# A minibinder against Carnobacterium arsenate reductase

The starting design was a 93-residue helical minibinder, set against arsenate reductase from Carnobacterium.

Target: MLNFYEHKLCSTCRKGRKWLKNNAIEFQTIDMIAQPPSKEQLIAWMTASDLPVSRFFNGKGNRYRELNLKDHLSDMTIEAAAEILSTDGMLIKRPLITDGSKITLGFNEEDFEKEWLK

Starting design: SGKVRKKFIELLNKYSEEMGDVAKEAYKLFKEKDFFKIGRLLIKNRNKKAVQNLAGDYAKFFLSLPDDEEMDEDDNFLHEALLSLIVEVEKSQ

Co-folded model of the target and the binder:
Amino acid sequence: MLNFYEHKLCSTCRKGRKWLKNNAIEFQTIDMIAQPPSKEQLIAWMTASDLPVSRFFNGKGNRYRELNLKDHLSDMTIEAAAEILSTDGMLIKRPLITDGSKITLGFNEEDFEKEWLK
Amino acid sequence: SGKVRKKFIELLNKYSEEMGDVAKEAYKLFKEKDFFKIGRLLIKNRNKKAVQNLAGDYAKFFLSLPDDEEMDEDDNFLHEALLSLIVEVEKSQ
């Protein structure tokens, strides 16, 4: 069972949901604005993924620009990034999809095929 | 495609009398393509009924679009600003 962290009005999330449904992959949605991932969960995902912390941020968001994060992401620790992301789900790259061990961020058909297609 | 920008202008026109100076400033920022400031302006005024109604009408419009609707860079930035507004309106209700 996949967990699909989203907001219902997110355009990229609509693409992700359509892809999963077209491939008969079961998932449950989580409103990441109402139920943002905890700091501890974000630390776990970032650590396991080995991706740069910048990949977890929604760079098009008003909150991202308001916090002036762009110049600080390359030096930011996972713990610092997780703390910030846990305070406002609008900061988190959407959709975030996980089976509990691995993740994808945003929508990329090649990544989805690699990670979610059997 | 420009559908988000076209709808936003349609909604500004619809609520412009009730929004007053907020609508005038939003038109100015729209011409400047400052979608970030449009978002902040509307959020600052989210207690106005007209702003809440604009947010609701936009949400209904977006949900009516096909799941694979193509959006250019300007529409994506404006949509993100309007999504932020919708979130803040929902928090205040």

Binder helices 4 and 5 gathered F62, L63, L83 and I86 around target L9. The loop between them faced target R14 and K18, E80 met target N58 and R94, and F36 on helix 3 rested against target N62, R65 and E66.

The structures and effects on binding given here were all computed, not measured. Each variant was built on the best design so far and compared with it, and edits always refer to binder residues.

## Helix 5 and its surroundings

A59H/E80Q yielded a far looser binder in the predictions. A59 had grazed target L9, while E80 had hydrogen-bonded to target N58 and formed a salt bridge with R94. The variant could not be placed reliably, so the contacts did not explain the loss.

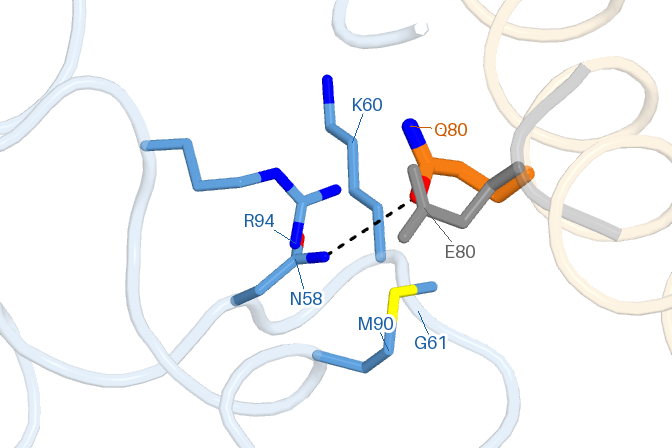
E80Q near target N58, K60 and R94, with the old side chain gray, the new one orange and target residues blue. These views use one predicted model apiece and draw its polar contacts as dashes; the description keeps to bonds found in a majority of the models.

D67E/I86V left the design a stronger predicted binder, and both edits were kept. Loop residue 67 traded its salt bridge with target R14 for bridges to R17 and K21, while V86 packed on target L9 as isoleucine had. The new charge pairing may have helped, but neither edit was tested alone.

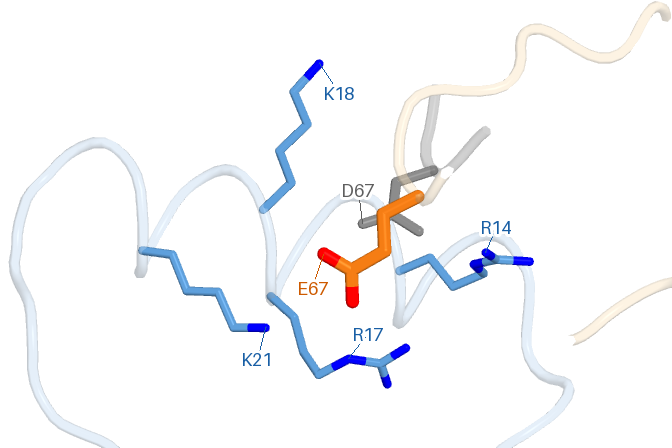
D67E with target R14, R17, K18 and K21.

Swapped into the best design so far, F36L/E80R was predicted to impair binding. L36 held target N62 but lost R65. R80 gave up the bonds to target N58 and R94 and brought a positive charge close to K60, a likely source of repulsion.

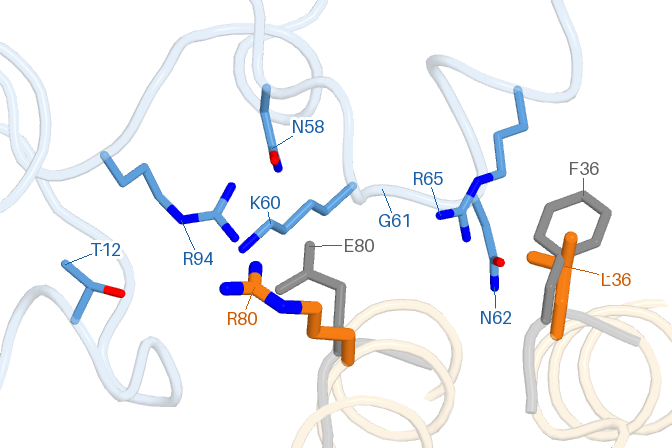
E80R and F36L with target N58, K60, N62, R65 and R94.

With H79S/L83A, predicted affinity increased, and the pair was carried forward. S79 lost histidine's hydrogen bond to the target L9 backbone, and A83 kept L9 but released C10 and M90. Meanwhile, binder L63 gained target K8, and N76 hydrogen-bonded to target S11. Smaller side chains may have let the helices settle differently, although some loop bonds to target R14 and K18 disappeared.

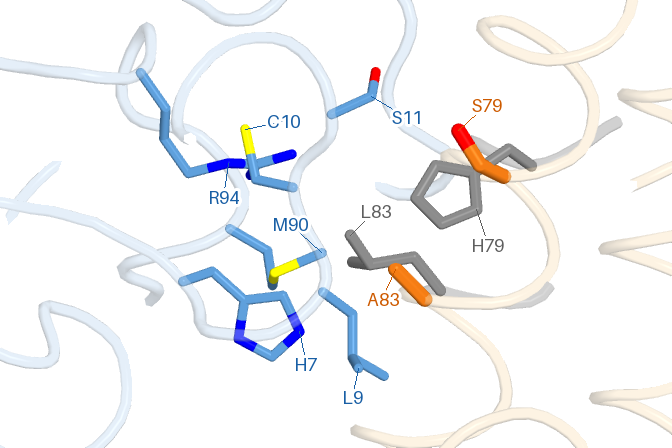
L83A and H79S with target L9, C10, S11 and M90.

## Helix 4, the loop and helix 5

For L63A/L65M, the computed call was weakened binding. M65 packed on target R14 and bonded to it through the backbone, but A63 lost leucine's packing on target K8 and L9. That lost hydrophobic cover probably outweighed the loop's gain.

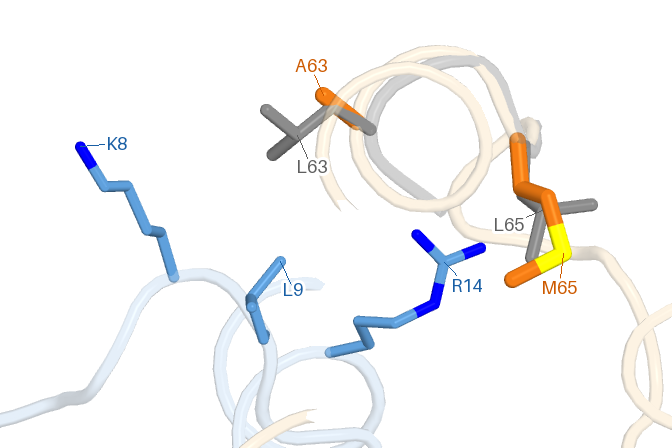
L63A and L65M with target K8, L9 and R14.

Relative to the best design so far, E69D/A83G was expected to bind about the same, and it was not kept. Either acid at 69 only brushed target R14. G83 lost alanine's packing on target L9, suggesting that this small contact contributed little.

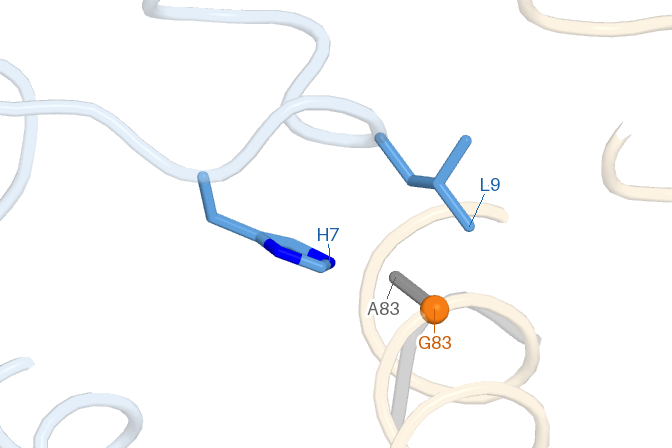
A83G with target H7 and L9.

E73Q/N76K yielded a roughly equivalent binder in the predictions and was set aside. Q73 lost a faint contact with target K60, and K76 exchanged the hydrogen bond to target S11 for a position near positively charged K15. The contacts did not show why this was tolerated.

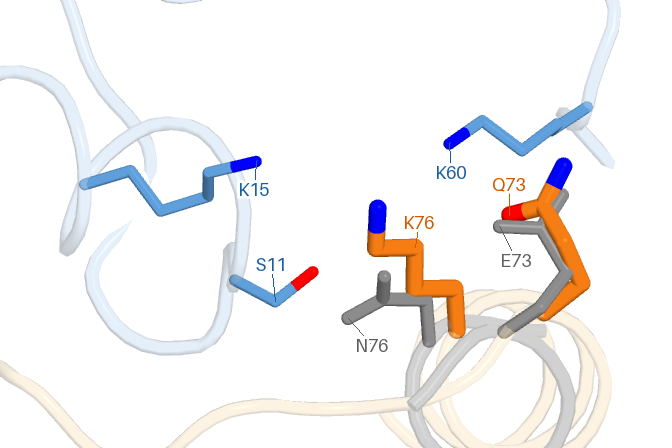
N76K and E73Q with target S11, K15 and K60.

E67D/E80D left the design a weaker predicted binder. D67 retained the salt bridges to target R17 and K21, so these did not require glutamate. D80 still paired with target R94 but missed N58, suggesting that length mattered there as well as charge.

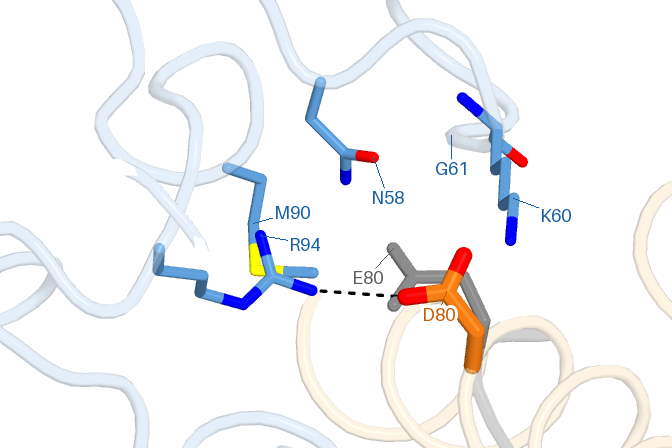
E80D with target N58, K60 and R94.

## The target's L9 to R14 stretch and neighbouring contacts

Introducing F62L/S79I was predicted to impair binding severely. The F62 ring on helix 4 had covered target L9, C10, S11 and R14, whereas leucine reached only L9. I79 packed on target S11, but binder F77 and A83 lost their packing. The smaller side chain at 62 or crowding at 79 could have been responsible.

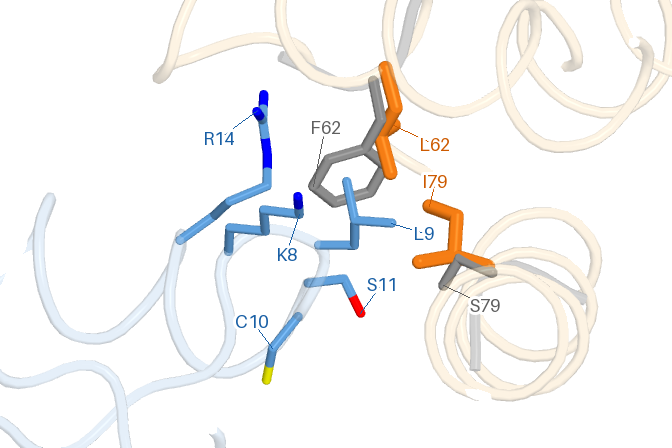
F62L and S79I with target L9, C10, S11 and R14.

With E80G/E90M, expected affinity decreased. G80 had no side chain to offer target N58 and R94, and M90 on the binder could not replace glutamate's salt bridge with target K8. Helix 5 thus lost polar attachments at both positions, and glycine may also have destabilized it.

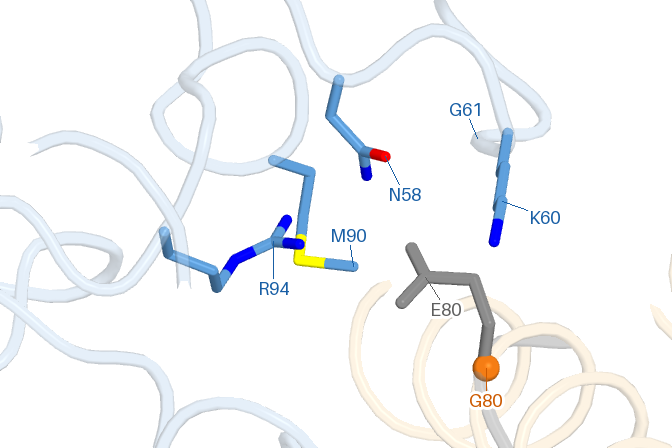
E80G with target N58, K60 and R94.

The computed call for F62T/F77D was greatly weakened binding. T62 held only target L9, while D77 replaced packing on target K60 with a salt bridge. That charge pair apparently could not make up for removing both aromatic rings.

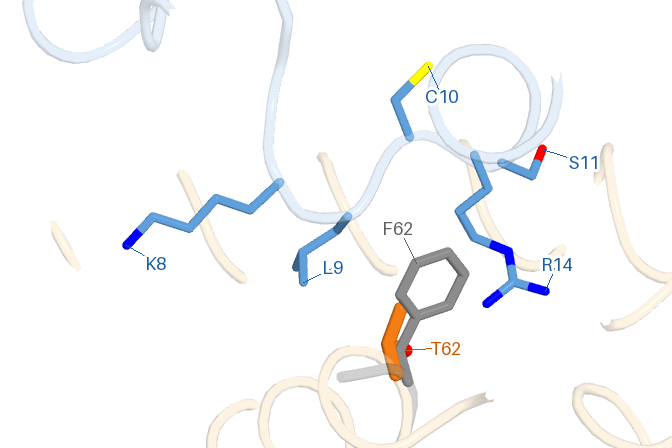
F62T with target L9, C10, S11 and R14.

Relative to the best design so far, I43N/A59L was predicted to bind worse. N43 lost a marginal contact with target N62. L59 packed on target K8 as well as L9, but binder L63 lost both, as though the larger residue had displaced its neighbour.

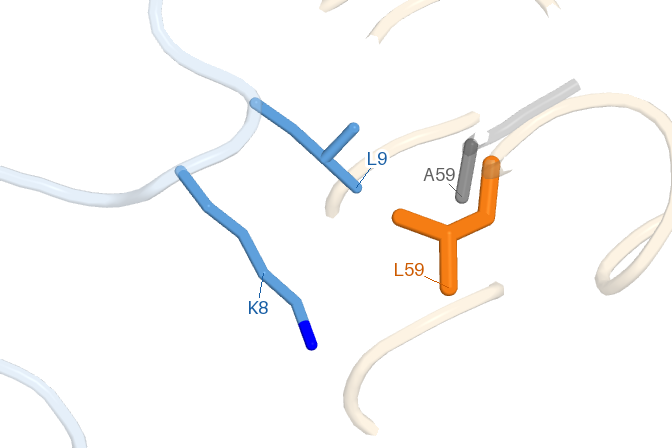
A59L with target K8 and L9.

F62K/D68W yielded a much looser binder in the predictions. W68 packed on target K18, as aspartate had. K62 touched target L9 and hydrogen-bonded to S11, but lost C10 and R14, and binder N76 lost its own bond to S11. A flexible, positive chain was probably a poor substitute for a flat ring beside an arginine.

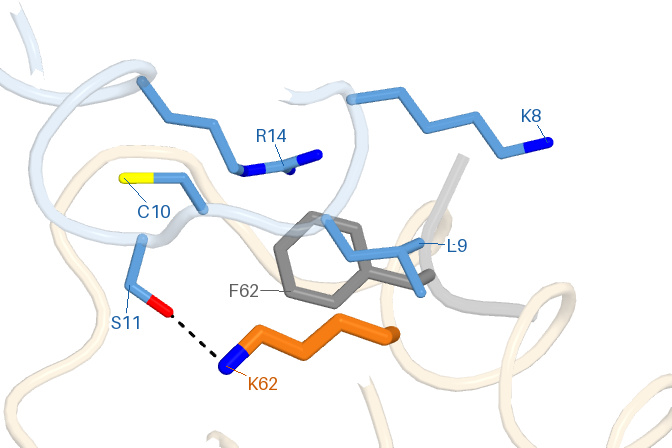
F62K with target L9, C10, S11 and R14.

F62M/L65F left the design a far weaker predicted binder. F65 packed on target R14 more fully than leucine had, but M62 retained only target L9. Hydrophobicity alone seemed insufficient at 62, even with a ring added nearby.

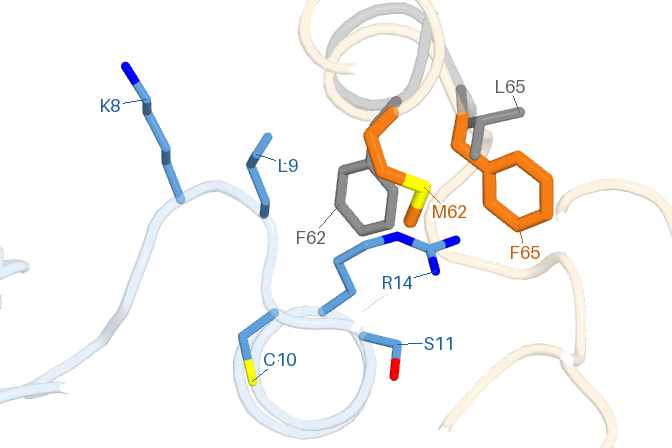
F62M and L65F with target L9, C10, S11 and R14.

## Helix 3, the loop and the end of helix 5

Swapped into the best design so far, F36L/F62M was expected to impair binding heavily. L36 kept both target N62 and R65 this time, whereas M62 merely skimmed target L9 and R14. Every replacement of F62 had come with a large predicted loss, which pointed to the ring even though each had a partner edit.

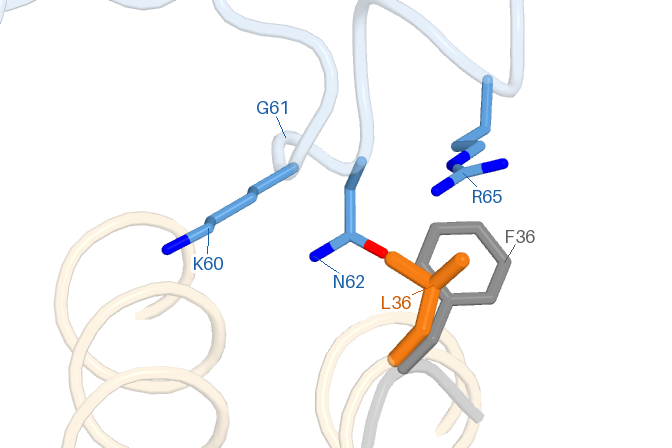
F36L with target N62 and R65.

With E69V/K91R, predicted affinity rose, and both edits were kept. E69 had hardly reached target R14, but V69 hydrogen-bonded to it through the backbone, as did binder L65. R91 formed a salt bridge with target D88, where lysine had made no lasting contact. A better-seated loop, arginine's longer reach, or both could explain the gain.

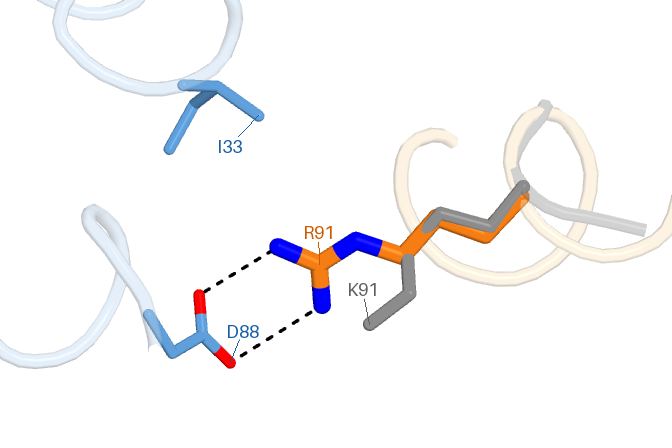
K91R with target I33 and D88.

For F36Y/M71L, the computed call was essentially unchanged binding, and the pair was not adopted. Y36 packed on target N62 and R65 as phenylalanine had. L71 only grazed target S11 and R14, where methionine had packed, at no evident net cost.

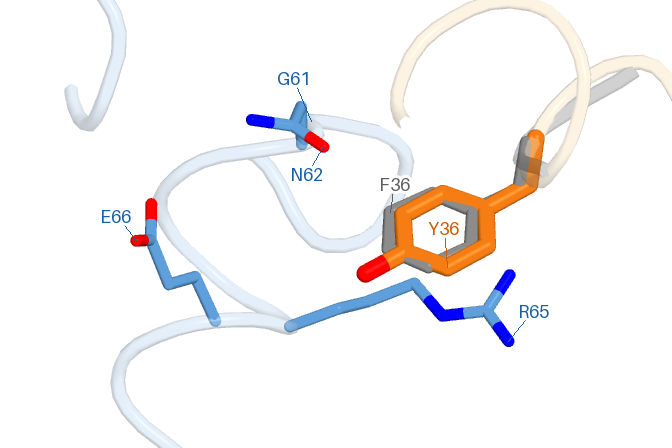
F36Y with target N62, R65 and E66.

## What the target wants

The best design overall carried D67E/E69V/H79S/I86V/L83A/K91R. Its interface was modelled with confidence, and it was predicted to bind far better than the starting design.

Final design: SGKVRKKFIELLNKYSEEMGDVAKEAYKLFKEKDFFKIGRLLIKNRNKKAVQNLAGDYAKFFLSLPEDVEMDEDDNFLSEALASLVVEVERSQ

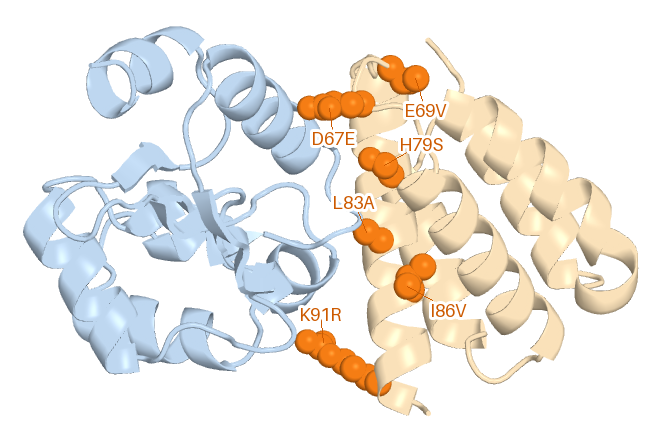
The final complex, with the target pale blue, the binder pale orange and side chains that differ from the start as orange spheres.

The predictions favored phenylalanine at binder position 62, spanning target L9, C10, S11 and R14, with hydrophobic L63 beside it on K8 and L9. Small residues at 59, 79 and 83 and valine at 86 suited the space around target L9. Position 36 accepted either phenylalanine or tyrosine against target N62 and R65.

Among polar contacts, they favored glutamate at 80, long enough to engage both target N58 and R94. The best design also offered loop backbone to target R14, loop acids toward K18 and K21, and arginine at 91 to D88.

Since all edits came in pairs, these preferences remained inferences. The changes to avoid were removing the ring at 62, trimming L63, enlarging A59, and shortening E80 or removing or reversing its charge.